The target is a DUF1850 domain-containing protein from Archaea.

Target sequence: MAVSLRVYERSLPSGAKKWQQKIIGVIRLDHTVKKFIFGRNEQTKYFIPNINTYTFLDPDEGEFIMGEKGMYKFADTGKNGIALRTNLSFWILNLGPRETMLEKNDLTQMKVGDQLIMRDEMARKEIVLEIIQIY

Starting minibinder sequence: MLTPKEQQERSNEIYRQMLEELPNVEVEMLLTVYGVLFIIVDKDTGEMYTLPLEWEQIGKYSRDELRRQMKVFLKALRKFMQ

Co-folded model of the target and the binder:
Amino acid sequence: MAVSLRVYERSLPSGAKKWQQKIIGVIRLDHTVKKFIFGRNEQTKYFIPNINTYTFLDPDEGEFIMGEKGMYKFADTGKNGIALRTNLSFWILNLGPRETMLEKNDLTQMKVGDQLIMRDEMARKEIVLEIIQIY
Amino acid sequence: MLTPKEQQERSNEIYRQMLEELPNVEVEMLLTVYGVLFIIVDKDTGEMYTLPLEWEQIGKYSRDELRRQMKVFLKALRKFMQ
Repeated sequence: MAVSLRVYERSLPSGAKKWQQKIIGVIRLDHTVKKFIFGRNEQTKYFIPNINTYTFLDPDEGEFIMGEKGMYKFADTGKNGIALRTNLSFWILNLGPRETMLEKNDLTQMKVGDQLIMRDEMARKEIVLEIIQIY
Repeated sequence: MLTPKEQQERSNEIYRQMLEELPNVEVEMLLTVYGVLFIIVDKDTGEMYTLPLEWEQIGKYSRDELRRQMKVFLKALRKFMQ
């Protein structure tokens, strides 16, 4: 099993109504990776060369832990808050994205389409990790 | 169980339907082993919406039934986005 995480930088400049976004990298974790530490570190820099420019991120902002049968879990291990934004659901007619703040160090089950959001409120920017593929 | 060809066809139909019902969005379609992920971006606000649909669930619907129910869903989503 493997997972692909698409990473966005999103910003809402002062006075603007429209979020701007760009993909800054794709993190690909194959079956040999039991734990991946996301943050301003060399492991993350391999996939996102400019990751160290996002100084609001901790070196160990969070951890992806490979679970059973491609079910991945995430733990907020840094000093900043991380929001989980869940996908829409056609099957239960859930039309609004739902956003909750993760409890520190608790393992959270991840699904395709879920987004992990790390905000720099003062800079009006956020880094978003989106689960786009599970093998 | 849907074949890969059916998976592509069903996904393309939903993609086209999204563009018909949501006039001011960009839509990306990503096929995975277990389903299709639609990433919908509102062109006015930049708000992002993600909609995963599993192949197993899609396969439980006829094409006409899914089209009709998806239309209801997309019309409601359009209203929510406004």

All structures and binding effects described here are predictions drawn from modelled interfaces, not measurements.

## Step 1: Y49K

Modelled with the target, the Y49K variant binds about as well as the starting design, which remains the baseline. Tyr49, on the binder's third strand, rests against target loop residues Leu88 and Pro97. Lysine keeps the Leu88 contact, probably through its long hydrocarbon stem, and gives up Pro97. The aromatic ring therefore seems dispensable.

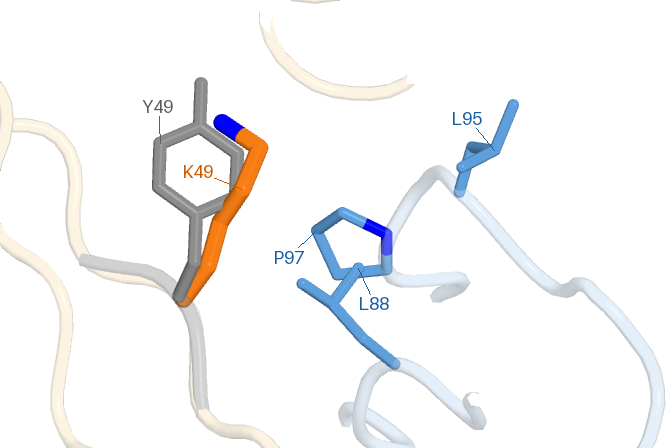
Y49K near target Leu88, Leu95 and Pro97, with the old side chain in gray, the new one in orange and target residues in blue. Dashes in these pictures mark polar contacts in a single prediction; the text goes by what most predictions agree on, which may be fewer bonds.

## Step 2: F73K

With F73K in place, the binder is predicted to fall far short of the baseline, and the substitution is dropped. Phe73, on the binder's third helix, lies against target Leu88, Ser89, Phe90 and Leu95. The lysine variant cannot be placed reliably on the target, so its contacts are unknown. A charged group is probably costly to bury in this largely nonpolar patch.

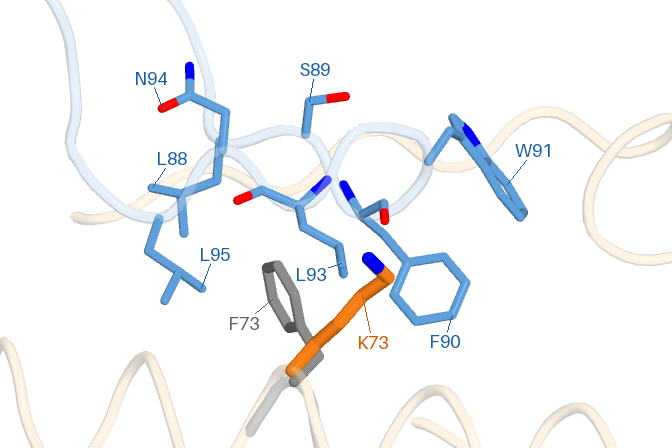
F73K overlaid on the earlier design's pose, beside target Leu88, Ser89, Phe90 and Leu95.

## Step 3: L51H + F80Q

Given L51H + F80Q, predicted binding drops sharply, and neither substitution is kept. Binder Leu51, on the third strand, contacts target Leu88, Ser89 and Phe90, while binder Phe80, on the third helix, meets target Gly96 and Pro97. The variant yields no dependable binding arrangement. Histidine may fit poorly beside the loop, or glutamine may be an inadequate replacement for the aromatic ring, but the effects cannot be separated.

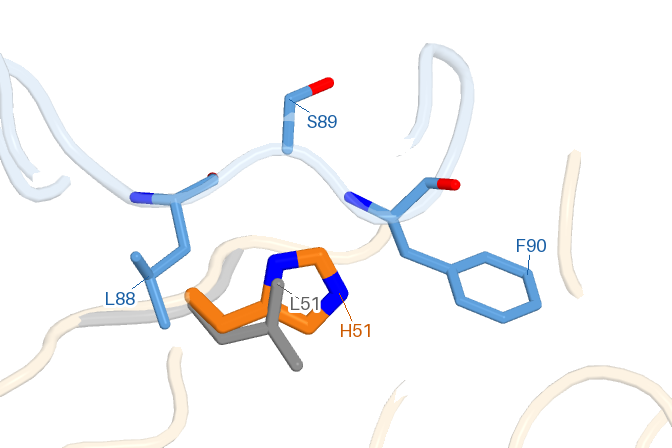
L51H overlaid on the earlier design's pose, beside target Leu88, Ser89 and Phe90.

## Step 4: L37S + M70F

Against the baseline, L37S + M70F is predicted to bind far worse and is discarded. Leu37, on the binder's second strand, covers target Val112, Gly113 and Ile132, whereas serine only grazes Val112 and Ile132. Binder Thr50 also loses its hydrogen bond to the target's Gly113 backbone. On the binder's third helix, Phe70 contacts target Phe90 as methionine did. Lost packing at position 37 is a plausible cause, although this pair does not isolate it.

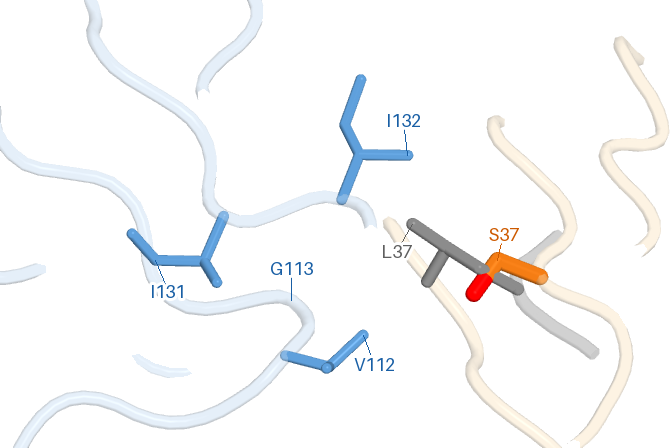
L37S beside target Val112, Gly113, Ile131 and Ile132.

## Step 5: M48F + Y49F

For M48F + Y49F, the computed change in binding is a decrease, so the baseline stands. Met48, on the binder's third strand, contacts target Tyr8 and makes a backbone hydrogen bond to target Arg85. Phenylalanine keeps Tyr8 and reaches target Arg10, Gln21 and Gln115, but the hydrogen bond disappears. Binder Phe49 retains target Leu88 without Pro97, and binder Leu37 loses target Ile132. The broader contact may come at the expense of the strand's fit, with either substitution potentially responsible.

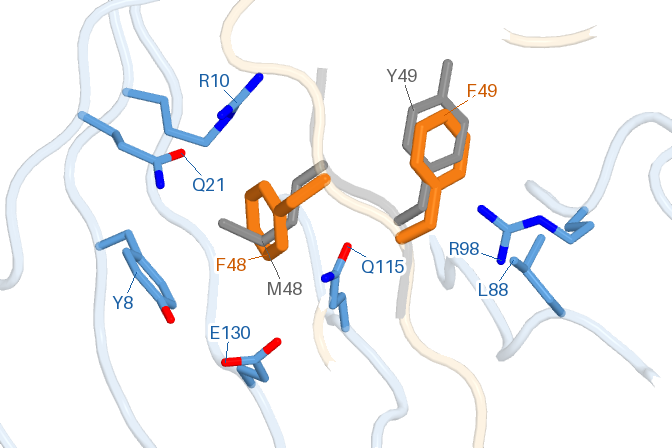
M48F + Y49F among target Tyr8, Arg10, Gln21, Leu88 and Gln115.

## Step 6: M48W

M48W produces looser predicted binding than the baseline and is not retained. Beyond target Tyr8, the tryptophan reaches Arg10, Gln21, Gln115 and Val128, and it hydrogen-bonds to Gln115. As with phenylalanine, the backbone bond to target Arg85 is lost. Flexible methionine seems to suit this partly polar surface better than a rigid ring, even one that touches more of it.

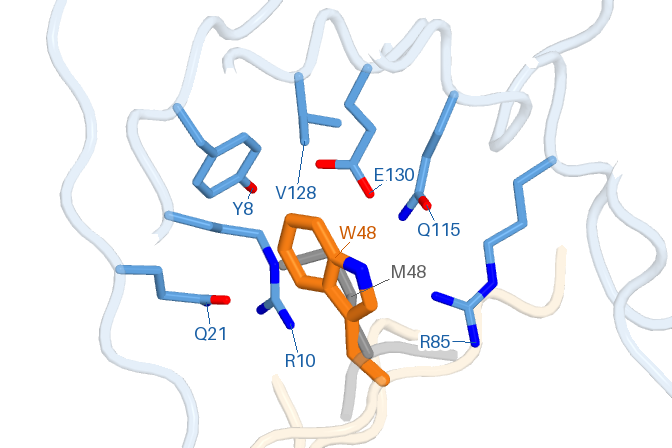
M48W among target Tyr8, Arg10, Gln21, Arg85, Gln115 and Val128.

## Step 7: L51S

In the modelled complex, the L51S variant is a stronger binder, and it becomes the baseline. Serine exchanges leucine's packing against target Leu88, Ser89 and Phe90 for a hydrogen bond to the Leu88 backbone. Binder Pro52 gains contact with target Val112, while binder Leu77 loses target Leu88. A small hydroxyl side chain may let the strand settle against the loop's backbone in a way that bulkier leucine or histidine cannot.

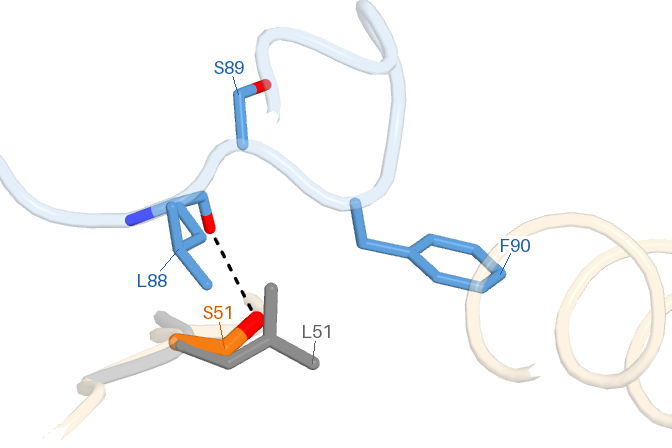
L51S beside target Leu88, Ser89 and Phe90.

## Step 8: F38Y

Carrying F38Y, the binder underperforms the baseline in the prediction, so phenylalanine stays. Position 38 lies on the binder's second strand, and neither side chain makes a persistent contact with the target. The interface does not explain the loss, though the added hydroxyl might disturb the binder's own packing.

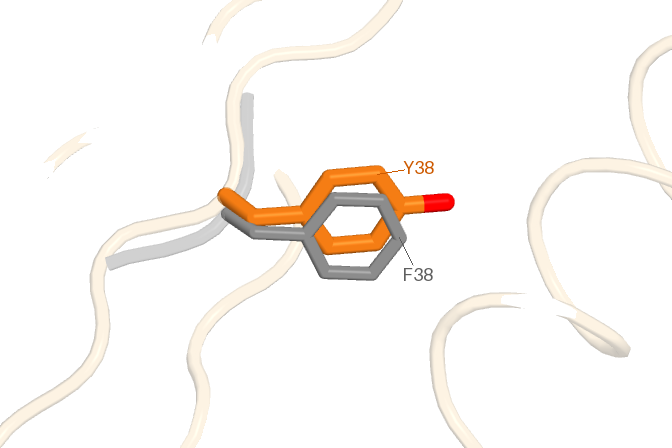
F38Y, with no target residue near enough to be drawn.

## Step 9: P52Y

With P52Y, predicted binding stays about level, and the baseline is unchanged. Pro52, on the binder's third strand, touches target Asn87 and Val112. Tyrosine keeps Val112 and forms a backbone hydrogen bond to Asn87, plausibly using the amide hydrogen that proline lacks. Binder Phe73 picks up target Ser89, while binder Tyr34 loses target Tyr135. These gains and losses may roughly cancel.

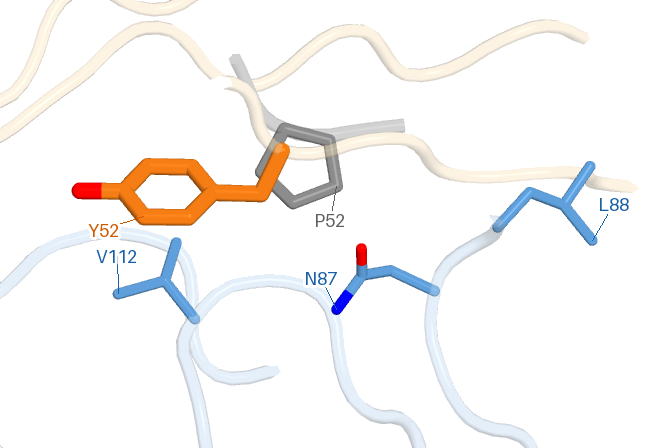
P52Y beside target Asn87, Leu88 and Val112.

## Step 10: D44Y + G46F

Relative to the baseline, D44Y + G46F is expected to bind much worse, and both are dropped. Binder loop residue Asp44 only brushes target Lys17 and Lys18, while Gly46, on the binder's third strand, makes a backbone hydrogen bond to target Arg10. No trustworthy complex emerges for the variant. Large rings may crowd a stretch that binds through its backbone, or the chain may need glycine's flexibility; neither substitution can be singled out.

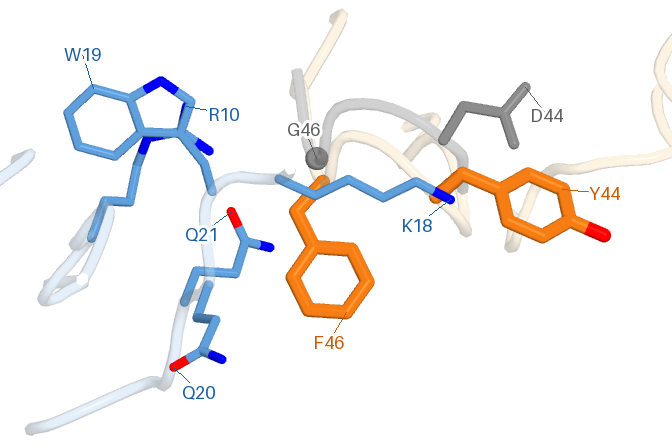
D44Y + G46F near target Arg10, Lys18, Trp19 and Gln21.

## Step 11: T32N + P52Y

The computed effect of T32N + P52Y is an increase in binding, and both enter the baseline. Binder loop residue Thr32 rests against target Gln133. Asparagine keeps that contact and adds hydrogen bonds to the backbone of target Ile132 and Ile134, an exposed stretch of strand that suits an amide. Binder Tyr52 repeats the contact changes of step 9, and binder Glu47 gains a salt bridge with target Arg98. Because P52Y alone makes little difference on the same baseline, the gain probably comes from Asn32, by itself or in concert with Tyr52.

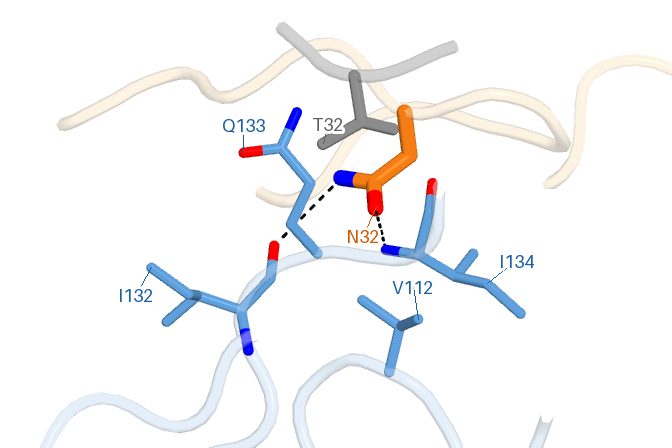
T32N beside target Ile132, Gln133 and Ile134.

## Step 12: L53I + V72Y

L53I + V72Y gives predicted binding roughly equivalent to the baseline and is not carried forward. On the binder's third strand, Ile53 contacts target Phe90 just as leucine does. On its third helix, Tyr72 meets target Leu93 just as valine does. Both sites appear to tolerate another hydrophobic shape, although opposing effects could be hidden in the pair.

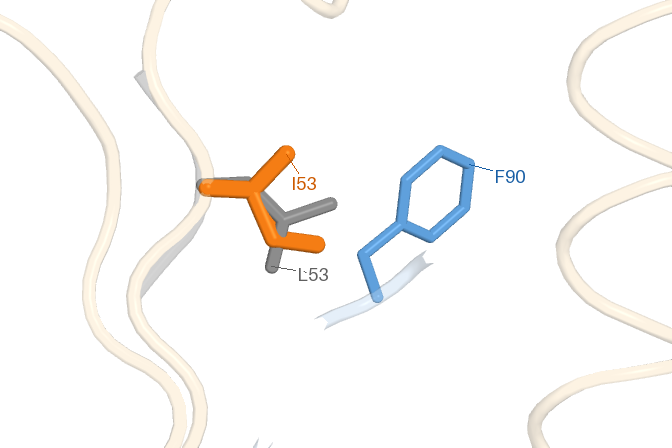
L53I beside target Phe90.

## Step 13: M70F

The M70F variant is modelled as a stronger binder and becomes the baseline. Both methionine and phenylalanine contact target Phe90, but the ring may offer a firmer aromatic partner. Binder Ile14, on the first helix, now also reaches Phe90, binder Leu66 shifts from Phe90 to target Trp91, and binder Thr50 gains a hydrogen bond to target Asn87. This result points to L37S as the liability in step 4, although the baseline has changed since then.

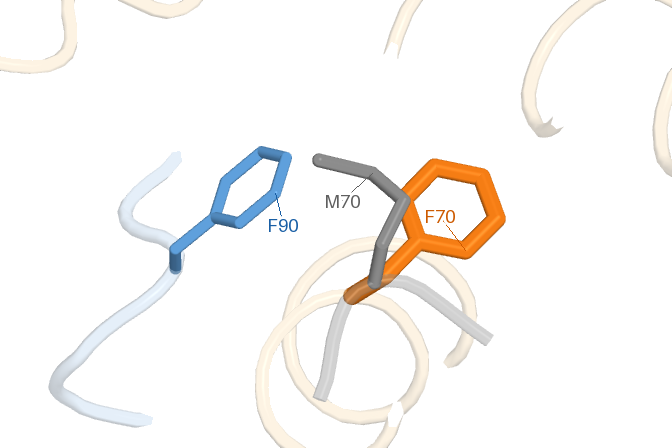
M70F beside target Phe90.

## Step 14: K43E

With K43E in place, the binder is predicted to trail the baseline, so lysine is kept. This binder loop position makes a backbone hydrogen bond to target Lys18, which glutamate preserves while adding a salt bridge. Elsewhere, binder Leu66 and Phe80 gain target Phe90 and Leu95, respectively. However, binder Ile14 loses Phe90, binder Glu47 no longer packs against target Trp19, and binder Gln69 loses its hydrogen bond to the Phe90 backbone. A probably exposed charge pair seems insufficient to offset these losses.

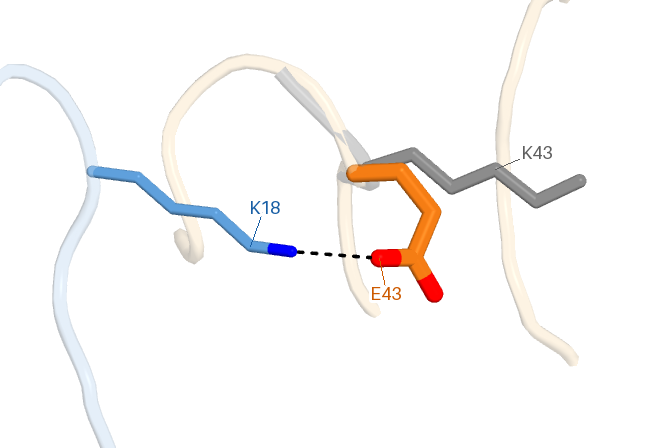
K43E beside target Lys18.

## Step 15: Q69M

Predicted binding drops with Q69M, and the substitution is set aside. Gln69, on the binder's third helix, lies against target Phe90 and Trp91 and hydrogen-bonds to the Phe90 backbone. Methionine keeps the packing but cannot replace that bond. Binder Leu66 and Phe80 gain the same contacts as in step 14, while binder Ile14, Leu31 and Tyr34 lose theirs with target Phe90, Gln133 and Met1, respectively. Even this aromatic loop appears to need a polar partner for its backbone.

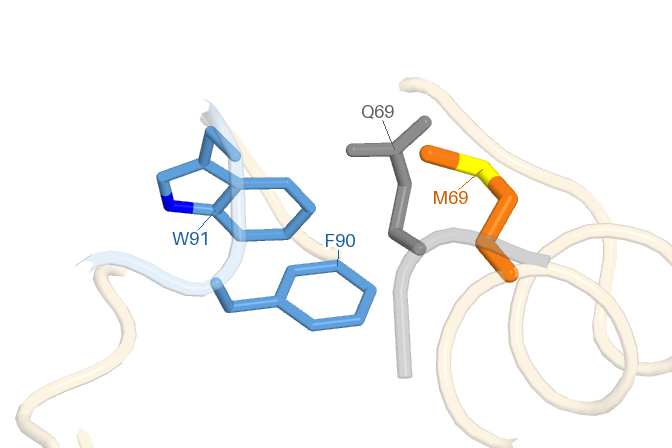
Q69M beside target Phe90 and Trp91.

## Step 16: L77F

Compared with the baseline, L77F is computed to bind worse and is not kept. Either side chain at this position on the binder's third helix contacts target Leu88. Binder Phe73 gains target Leu93 and Leu95, and binder Phe80 also reaches Leu95, but binder Ile14, Glu47 and Gln69 suffer the same losses as in step 14. The larger ring may shift the helix along the target loop, loosening its hold around Phe90.

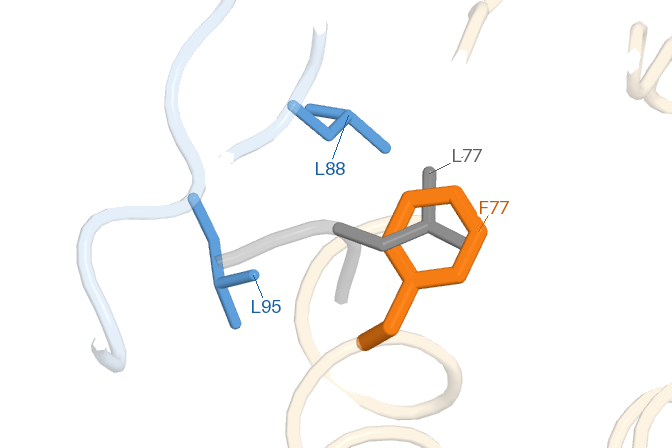
L77F beside target Leu88 and Leu95.

## Step 17: L37Y

L37Y leads to looser predicted binding, leaving the baseline in place. Tyrosine keeps target Gly113 and Ile132, loses Val112, and both touches and hydrogen-bonds to target Glu130. Nearby, binder Leu30 loses target Ile132, and binder Leu31 and Asn32 lose their hydrogen bonds to target Gln133 and Ile132, respectively. The ring probably pushes this part of the binder off the target strand. With serine apparently too small and tyrosine too large, leucine seems well matched to the site.

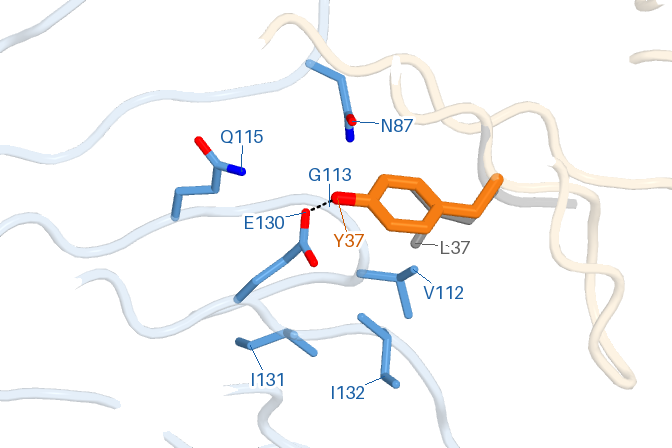
L37Y among target Val112, Gly113, Glu130 and Ile132.

## Final design and target preferences

The best design carries T32N + L51S + P52Y + M70F. Its interface is modelled with confidence, and it is predicted to bind far better than the starting design.

Final sequence: MLTPKEQQERSNEIYRQMLEELPNVEVEMLLNVYGVLFIIVDKDTGEMYTSYLEWEQIGKYSRDELRRQFKVFLKALRKFMQ

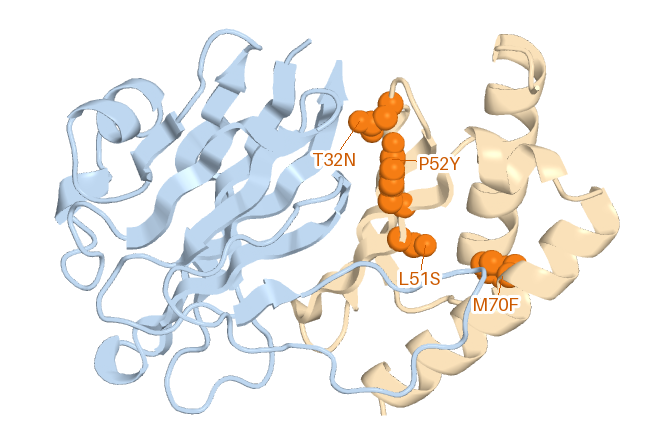
The whole final complex, with the target in pale blue, the binder in pale orange and side chains that differ from the start as orange spheres.

The predictions favor a binder that encloses the target's Leu88 to Trp91 loop with hydrophobic side chains while satisfying its backbone. Binder Phe70 and Phe73 supply aromatic packing, supported by Ile14, Leu53, Leu66 and Leu77. Binder Thr50, Ser51 and Gln69 supply hydrogen bonds, with position 51 favoring a small polar residue and position 69 an amide. Along the target strand around Ile132, the predictions favor a medium-sized aliphatic residue at binder position 37 and asparagine at 32. Near target Tyr8, Arg10 and Trp19, they favor flexible methionine at binder position 48 and an undisturbed backbone from 43 to 46. Binder positions 49 and 52, and probably 53 and 72, allow more latitude.

The predictions disfavor lysine at binder position 73, methionine at 69, glutamate at 43, tyrosine at 38, and aromatic rings at 37, 48 or 77. Rings at both 44 and 46, histidine at 51 with glutamine at 80, and serine at 37 also fare poorly, though each is seen only in a paired substitution. Throughout, an added contact tends not to improve predicted binding when existing backbone hydrogen bonds are lost with it.